# Designing a nanobody against a PadR-family protein

The target is a bacterial protein, the transcription regulator PadR N-terminal domain-containing protein.

Target sequence: MSVDNIKAQMRKGILEYCILLLLRDRKLYANDIIEALKEADLIVVEGTLYPLLSRLKRAGLLSYNKAESPQQGPPRKYYGLTEIGQRFLEQLGDNWNALEKTVNKLKNNSFILPANENTL

Starting nanobody, numbered sequentially rather than by an antibody scheme: QVQLVESGGGLVQPGGSLRLSCAASGFSVSEYWMYWVRQAPGKGPEWLSHMDPKTGETKYTDSVKGRFTISRDNAKNTLYLQMNSLKPDDTAVYYCVAEEDGVPDIYYWGQGTQVTVSS

This is the structural model for those sequences.
Amino acid sequence: MSVDNIKAQMRKGILEYCILLLLRDRKLYANDIIEALKEADLIVVEGTLYPLLSRLKRAGLLSYNKAESPQQGPPRKYYGLTEIGQRFLEQLGDNWNALEKTVNKLKNNSFILPANENTL
Amino acid sequence: QVQLVESGGGLVQPGGSLRLSCAASGFSVSEYWMYWVRQAPGKGPEWLSHMDPKTGETKYTDSVKGRFTISRDNAKNTLYLQMNSLKPDDTAVYYCVAEEDGVPDIYYWGQGTQVTVSS
């Protein structure tokens, strides 16, 4: 087990939340999502992002529109949150805040073990 | 598992008409964005027309607007391109293309059918 493997697992657990955060107030093409995540120091390739977008869309959390290209070519999809997606974002935010508090309690050595005598 | 098979190409005189068919399998033509694309010798692909799977709305590039009509028959799972007032410049291989609804930028191509417009 390498540190890089653990880091990858941690990033995978938050990637969907980050995508929802990014799209909360805007619609983006998939390549713009990659670029925006990179600007936030989260590097994601198409092979990872595109299946996630498909899954989130099938779950009803995202939708897309097509915009006509100024170049000759197919119209491009740009993604945004659905109303259901906005509600999920709120719930995931609450979960993230709870996780942050848990981690901070452990970092600060503020957890308490049960008393031996009157507790289990 | 997605397959597209075009047919209906051939030799036609200028001003003539031709109808291309695209038989689809492995998906429903009413669920995917469907396109007609042509490629003339020595040129890049030209995306001619498409159909929105949800609304059925159609769009056309300027070079074919008013002459070509995209349509579908959901019961036969088939896409069509009616080509009228054909010109020598319409000579190309014509492809049916399907784009999956959920996954960005994934396109399935048929083998193409040759259309030759010659006097």

All structures and outcomes here are computed predictions, with nothing measured in the laboratory.

## 1. What happens when CDR3 aspartate 101 is swapped to asparagine?

The variant ranks lower, so the starting nanobody remains the working design. The binder's Asp101 forms a salt bridge with target Lys57, hydrogen-bonds to target Tyr64 and makes a backbone hydrogen bond to target Lys77. Asparagine has a similar shape but no charge, and no reliable binding pose emerges, suggesting that the charge matters.

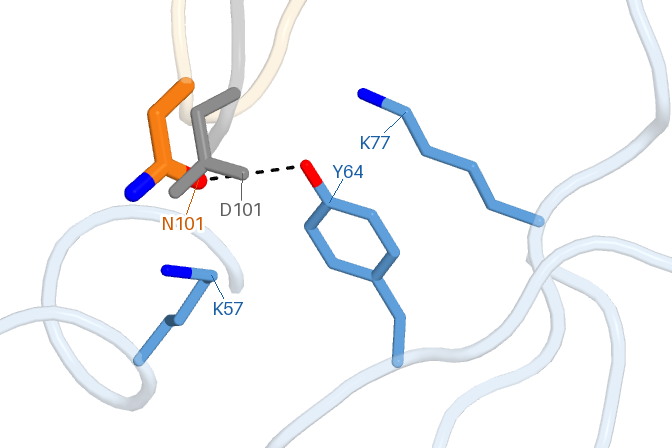
Aspartate 101 to asparagine beside Lys57, Tyr64 and Lys77, with the old side chain gray, the new one orange and target residues blue. Each close-up shows one of several predicted models, with close polar atoms joined by dashes; the text goes by what most predictions agree on, which may be fewer bonds.

## 2. And if aspartate 101 is swapped to serine?

This is predicted to diminish binding, and Asp101 stays. Serine can hydrogen-bond, but it is short and neutral, and the binder again has no dependable placement. Both replacements give up the salt bridge to target Lys57, a likely common cause.

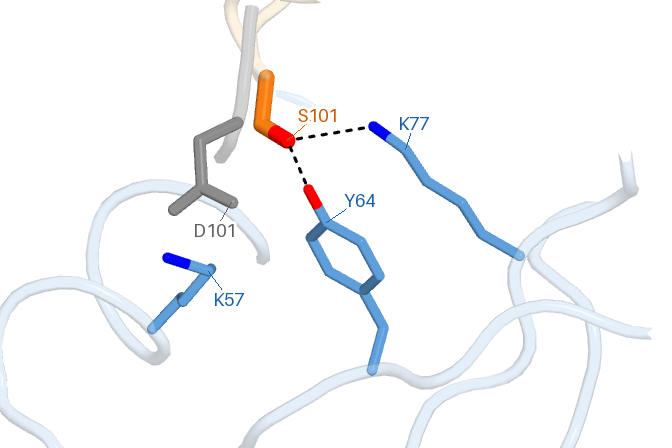
Aspartate 101 to serine, with target Lys57, Tyr64 and Lys77.

## 3. What does swapping CDR3 proline 104 to glutamate do?

The modelled interface improves, and Glu104 enters the working design. Proline rests against target Ala30, Tyr50 and Tyr79, whereas glutamate makes a backbone hydrogen bond to target Lys77. Proline has no backbone NH and restricts a loop's shape, so replacing it may let CDR3 settle differently.

The whole pose shifts. Binder His50, Lys59 and Gly102 gain hydrogen bonds to target Ser69, Lys66 and Tyr64, respectively. Binder Tyr35 leaves target Pro74, Glu100 loses its backbone bond to Lys77, and Asp101 no longer leans on Tyr64. The benefit may come from this rearrangement more than from the new charge.

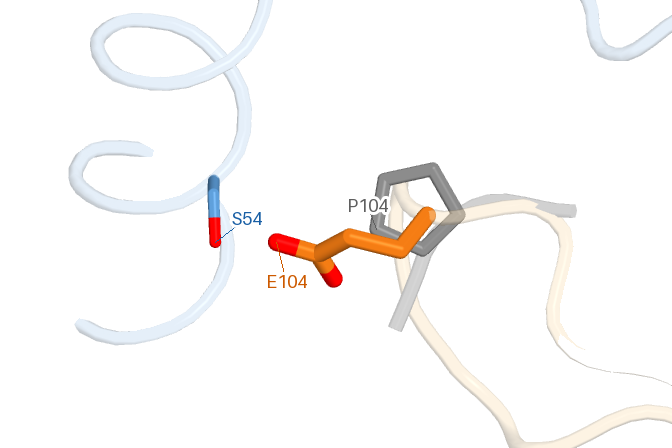
Proline 104 to glutamate near target Ser54, with the old binder laid onto the new pose.

## 4. How does swapping CDR3 aspartate 105 to glutamine fare?

It is predicted to be harmful and is dropped. Asp105 forms a salt bridge with target Lys77. Glutamine still touches that lysine and hydrogen-bonds to the backbone of target Pro75, but these neutral contacts apparently do not replace the charge pairing.

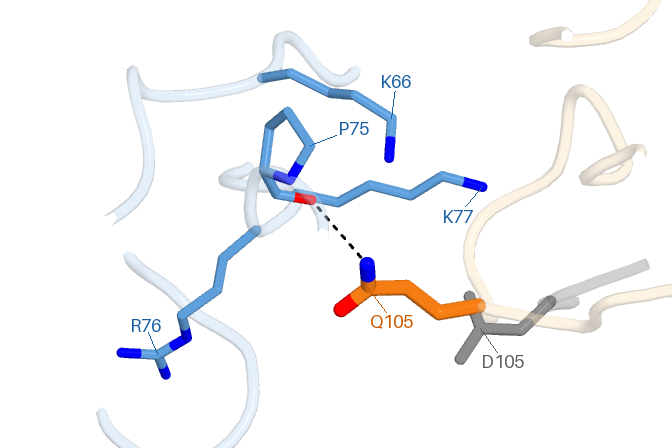
Aspartate 105 to glutamine, with target Lys66, Pro75, Arg76 and Lys77.

## 5. What follows from swapping CDR3 glutamate 99 to aspartate?

The modelled interface deteriorates, so Glu99 is kept. Both acids form salt bridges with target Lys66 and Lys77, but aspartate is one carbon shorter, and the pose moves. Binder Glu100 and Val103 gain contacts, while His50 loses target Ser69 and Pro75, and Lys59 loses its bond to the Lys66 backbone. The shorter acid may reach its partners at the expense of CDR2's fit.

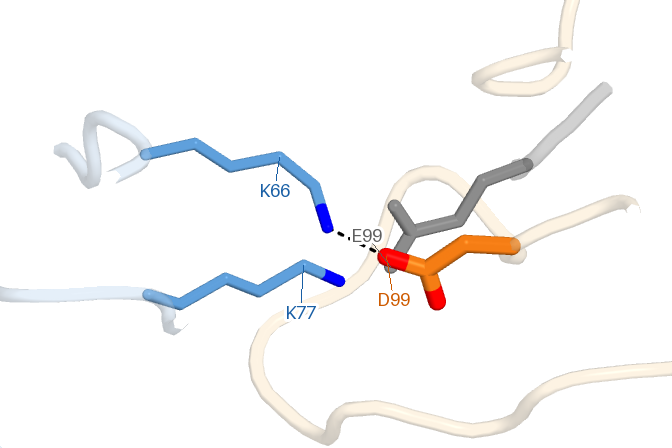
Glutamate 99 to aspartate, with target Lys66 and Lys77.

## 6. What if CDR1 tryptophan 33 is swapped to methionine?

The variant ranks far lower and is set aside. Trp33 lies against target Tyr64 and Lys66 and hydrogen-bonds to the tyrosine. Methionine is hydrophobic but has neither the broad ring nor its NH, which may be why the prediction settles on no convincing complex.

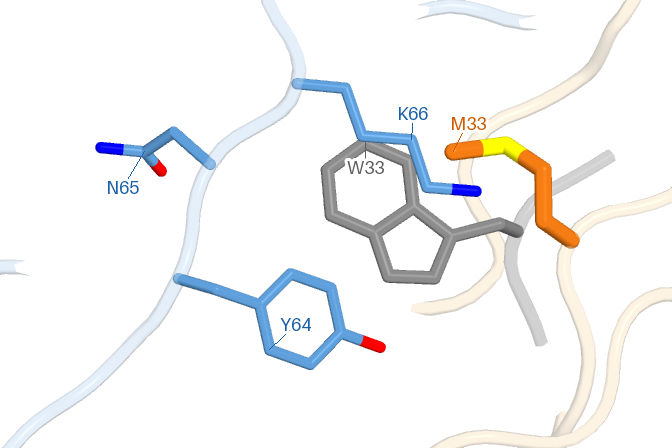
Tryptophan 33 to methionine, with target Tyr64, Asn65 and Lys66.

## 7. What comes of swapping CDR3 glycine 102 to lysine?

The swap is predicted to boost binding, and the working design now carries Lys102 along with Glu104. Glycine and lysine make the same backbone hydrogen bonds to target Tyr64 and Lys77, while the binder's neighbouring Val103 gains contact with target Lys57. The new side chain has no evident partner of its own, so the gain may come from steadying the loop by replacing flexible glycine.

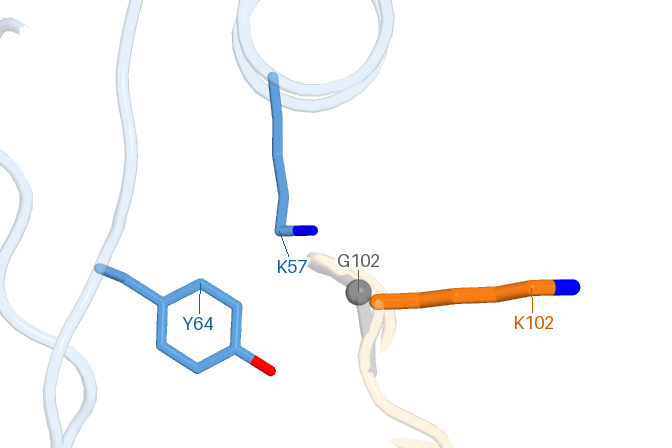
Glycine 102 to lysine, with target Lys57 and Tyr64.

## 8. How does the design respond to swapping tryptophan 33 to valine?

The modelled interface deteriorates sharply, and Trp33 stays. No trustworthy pose is found. Small, branched valine cannot supply the hydrogen bond to target Tyr64 and probably cannot span Tyr64 and Lys66 as tryptophan does.

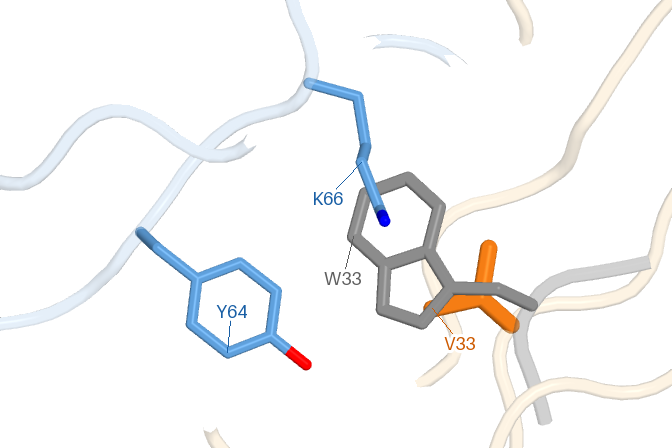
Tryptophan 33 to valine, with target Tyr64 and Lys66.

## 9. What happens when glutamate 99 is swapped to leucine?

This is predicted to be very harmful and is not kept. Leucine offers no charge to target Lys66 and Lys77, and the binder's placement becomes uncertain. Together with the aspartate result, this suggests that position 99 needs both a negative charge and glutamate's reach.

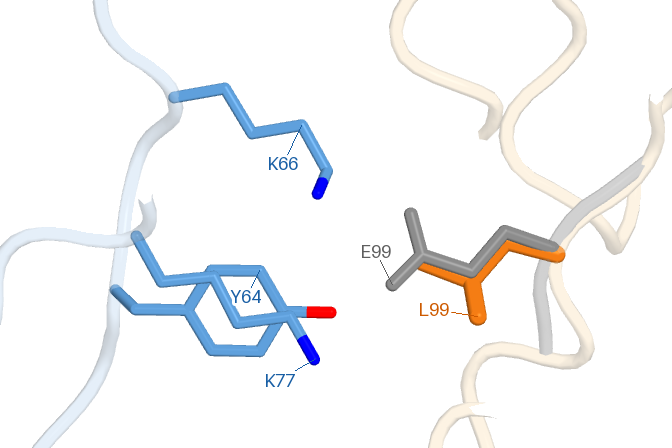
Glutamate 99 to leucine near target Tyr64, Lys66 and Lys77, with the variant laid onto the earlier design's pose.

## 10. What does swapping CDR3 valine 103 to isoleucine do?

The variant ranks lower, leaving Val103 in place. Valine nestles among target Tyr50, Leu53, Ser54 and Lys57, all on a helix, and Tyr79 on a strand. Isoleucine keeps most of these contacts and the backbone hydrogen bond to target Lys77, but loses Tyr50. Its extra carbon may sit less comfortably in this patch.

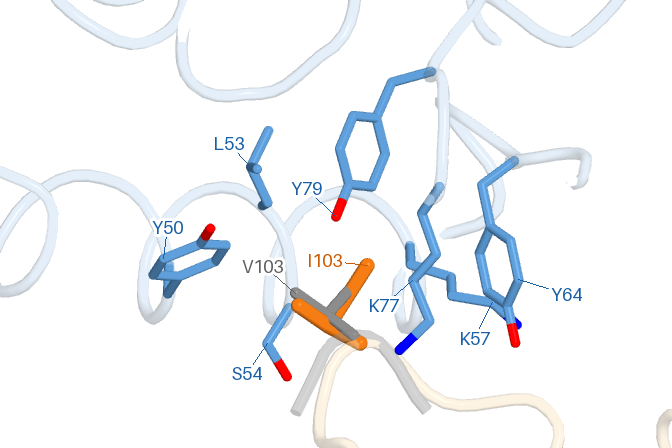
Valine 103 to isoleucine, with target Tyr50, Leu53, Ser54, Lys57 and Tyr79.

## 11. What if CDR1 tyrosine 35 is swapped to glycine?

Predicted binding diminishes greatly, so the working design is unchanged. Tyr35 hydrogen-bonds to target Lys66 and rests on target Pro75. Glycine removes the side chain serving both roles, and the prediction yields no credible arrangement of the two proteins.

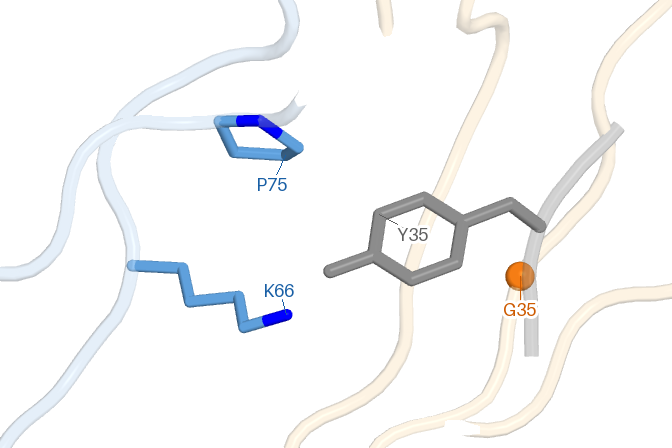
Tyrosine 35 to glycine, with target Lys66 and Pro75.

## 12. And if tyrosine 35 is swapped to arginine?

The variant ranks far lower and is discarded, again without a reliable pose. Arginine is large, but it would bring positive charge near target Lys66 and offers Pro75 no aromatic ring. The two swaps suggest that tyrosine's combination of ring and hydroxyl matters more than bulk alone.

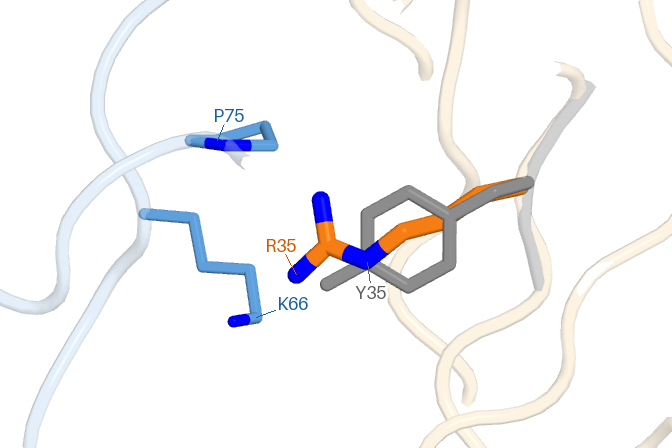
Tyrosine 35 to arginine near target Lys66 and Pro75, with the variant laid onto the earlier design's pose.

## 13. How does swapping CDR2 histidine 50 to phenylalanine fare?

It is predicted to be helpful, and Phe50 joins Lys102 and Glu104 in the working design. Histidine touches target Lys66 and Pro75 and hydrogen-bonds to Ser69. Phenylalanine gives up that bond but keeps the other contacts and adds target Pro70. Aromatic faces often pair well with proline rings, which may explain the gain.

Nearby, the binder's framework Trp47 forms a backbone-to-backbone hydrogen bond with target Gln71. Binder Lys59 moves from target Glu68 and the Lys66 backbone to Ala67, touching it and hydrogen-bonding to its backbone.

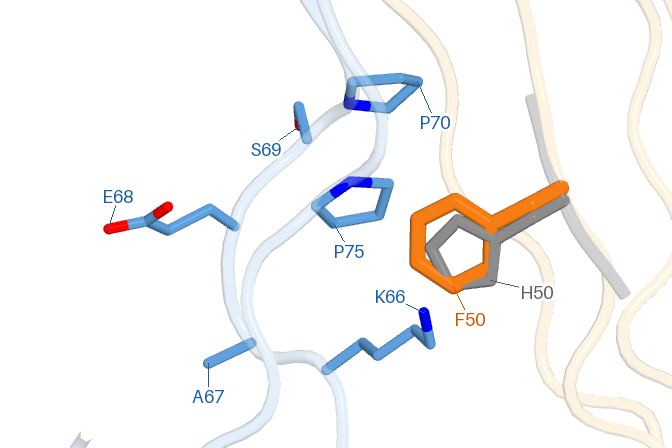
Histidine 50 to phenylalanine, with target Lys66, Ser69, Pro70 and Pro75.

## 14. What follows from swapping phenylalanine 50 to leucine?

The modelled interface deteriorates, and Phe50 is retained. Leucine still meets target Lys66 and Pro75 but misses Pro70. Binder Trp47 loses its bond to target Gln71, and Lys59 returns from Ala67 to the Lys66 backbone. Since neither leucine nor histidine reaches Pro70, a broad nonpolar ring seems to suit this loop best.

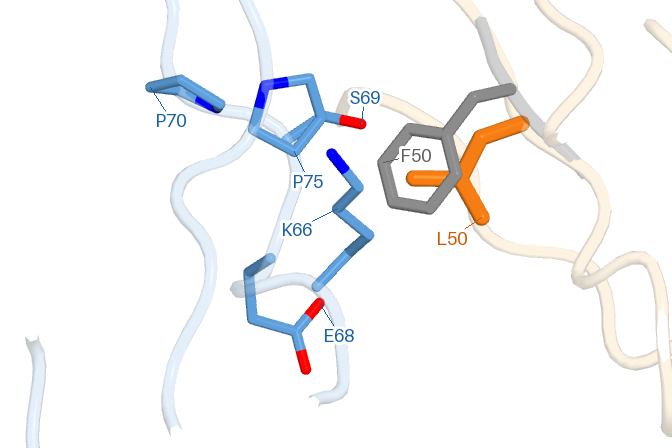
Phenylalanine 50 to leucine, with target Lys66, Ser69, Pro70 and Pro75.

## 15. What comes of swapping valine 103 to glycine?

This is predicted to diminish binding substantially, so Val103 stays. The contacts with target Tyr50, Leu53, Ser54 and Lys57 vanish, and the position's backbone hydrogen bond moves from target Lys77 to Tyr64. Further away, binder Phe50 loses target Pro70, Lys59 leaves Ala67, and Asp62 comes close to the like-charged target Glu68. With isoleucine also ranking lower, valine appears to be a well-sized anchor.

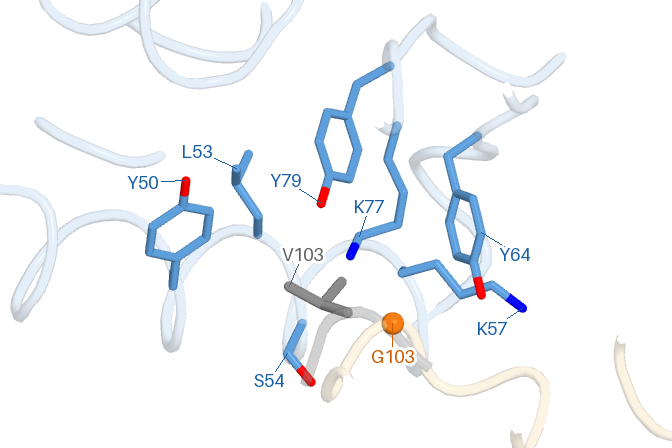
Valine 103 to glycine, with target Tyr50, Leu53, Ser54, Lys57, Tyr64 and Lys77.

## 16. What happens when CDR3 tyrosine 107 is swapped to tryptophan?

The variant ranks lower and is not carried forward. Either ring lies against target Pro74, so the direct contact does not explain the result. However, binder Trp47 and Lys59 lose their hydrogen bonds to target Gln71 and Ala67, and Phe50 loses Pro70. The larger ring may disturb how this target loop sits.

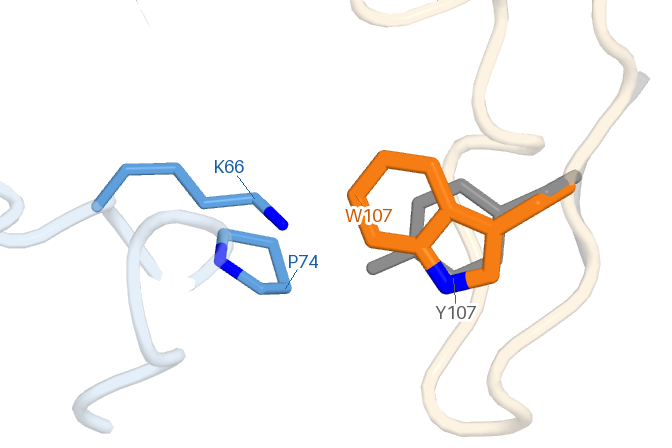
Tyrosine 107 to tryptophan, with target Lys66 and Pro74.

## 17. How does swapping tryptophan 33 to valine fare with Phe50 present?

It is again predicted to be very harmful, and Trp33 remains. This time there is a pose to inspect, in which valine only grazes target Lys66 and loses both the hydrogen bond and the close contact with Tyr64. The binder's framework Thr61 also loses its bond to the backbone of target Pro70. Phe50 apparently cannot make up for the missing tryptophan.

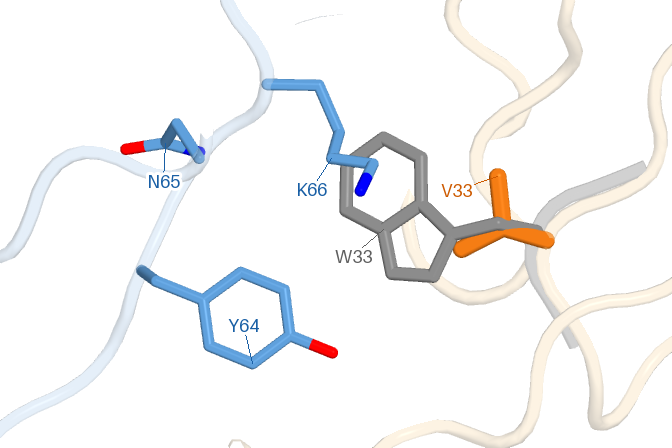
Tryptophan 33 to valine, with target Tyr64, Asn65 and Lys66.

## 18. What does swapping CDR2 lysine 59 to phenylalanine do?

The modelled interface deteriorates, so Lys59 is kept. Lysine lies along target Ala67 and Ser69 and hydrogen-bonds to the Ala67 backbone. Phenylalanine's side chain cannot make that bond and finds no lasting contact. Binder Phe50 and Thr61 also lose target Pro70, and Tyr60 loses its backbone bond to Ser69. A long, flexible hydrogen-bond donor seems to help hold this stretch in place.

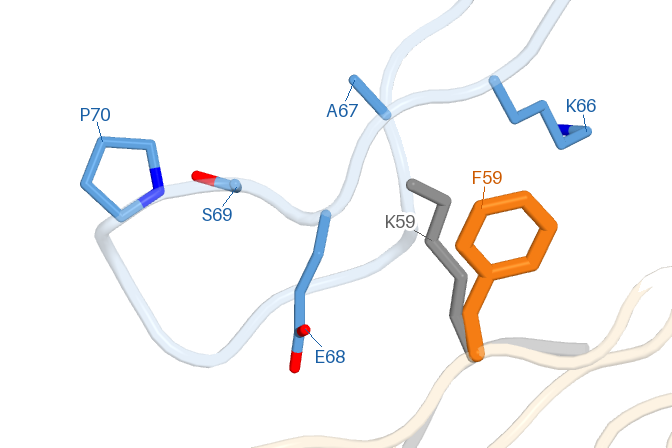
Lysine 59 to phenylalanine, with target Lys66, Ala67, Glu68, Ser69 and Pro70.

## 19. What if tyrosine 107 is swapped to isoleucine?

The swap is predicted to diminish binding and is dropped. Tyrosine rests on target Pro74, while isoleucine makes no consistent contact with the target. Given the tryptophan result, tyrosine seems to offer enough reach without unsettling the loop.

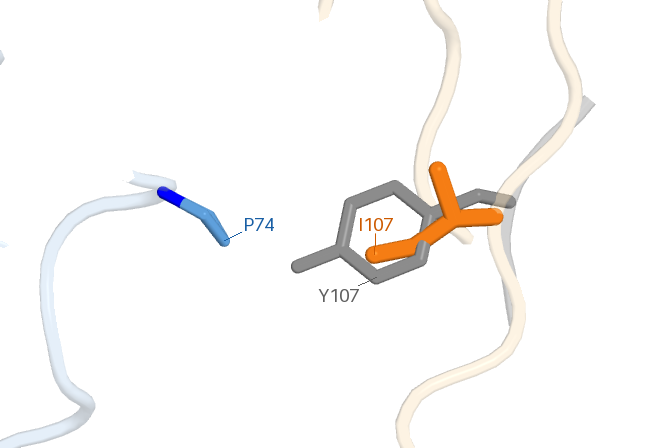
Tyrosine 107 to isoleucine, with target Pro74.

## What this target wants from a binder

The best design carries three swaps: histidine 50 to phenylalanine, glycine 102 to lysine and proline 104 to glutamate. It ranks far higher than the starting nanobody, though its predicted interface is only moderately confident.

Final sequence: QVQLVESGGGLVQPGGSLRLSCAASGFSVSEYWMYWVRQAPGKGPEWLSFMDPKTGETKYTDSVKGRFTISRDNAKNTLYLQMNSLKPDDTAVYYCVAEEDKVEDIYYWGQGTQVTVSS

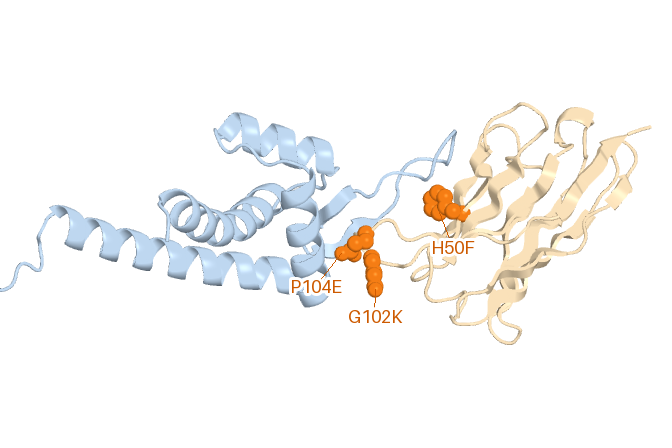
The whole final complex, with the target pale blue, the binder pale orange and the side chains that differ from the start as orange spheres.

The predictions favor acidic CDR3 residues facing the target's lysines: Glu99 for Lys66 and Lys77, Asp101 for Lys57, and Asp105 for Lys77. Between them, compact Val103 fits against the target helix. Lys102 and Glu104, in place of glycine and proline, make backbone hydrogen bonds and may help shape the loop, with Glu104 also hydrogen-bonding to target Ser54 in the final model.

They also favor particular aromatic rings along the target's strand and proline-rich loop. Binder Trp33 covers Tyr64 and Lys66, Tyr35 meets Lys66 and Pro75, Phe50 spans Lys66, Pro70 and Pro75, and Tyr107 rests on Pro74. Binder Lys59 supplies a donor to the same loop's backbone, supported by hydrogen bonds from framework Trp47, Tyr60 and Thr61.

The changes to avoid, by these predictions, are neutralizing the acids at 99, 101 and 105, shortening Glu99, resizing Val103, enlarging Tyr107 or putting phenylalanine at 59. Replacing the rings at 33, 35, 50 and 107 with non-aromatic side chains is also disfavored, most strongly at Trp33 and Tyr35.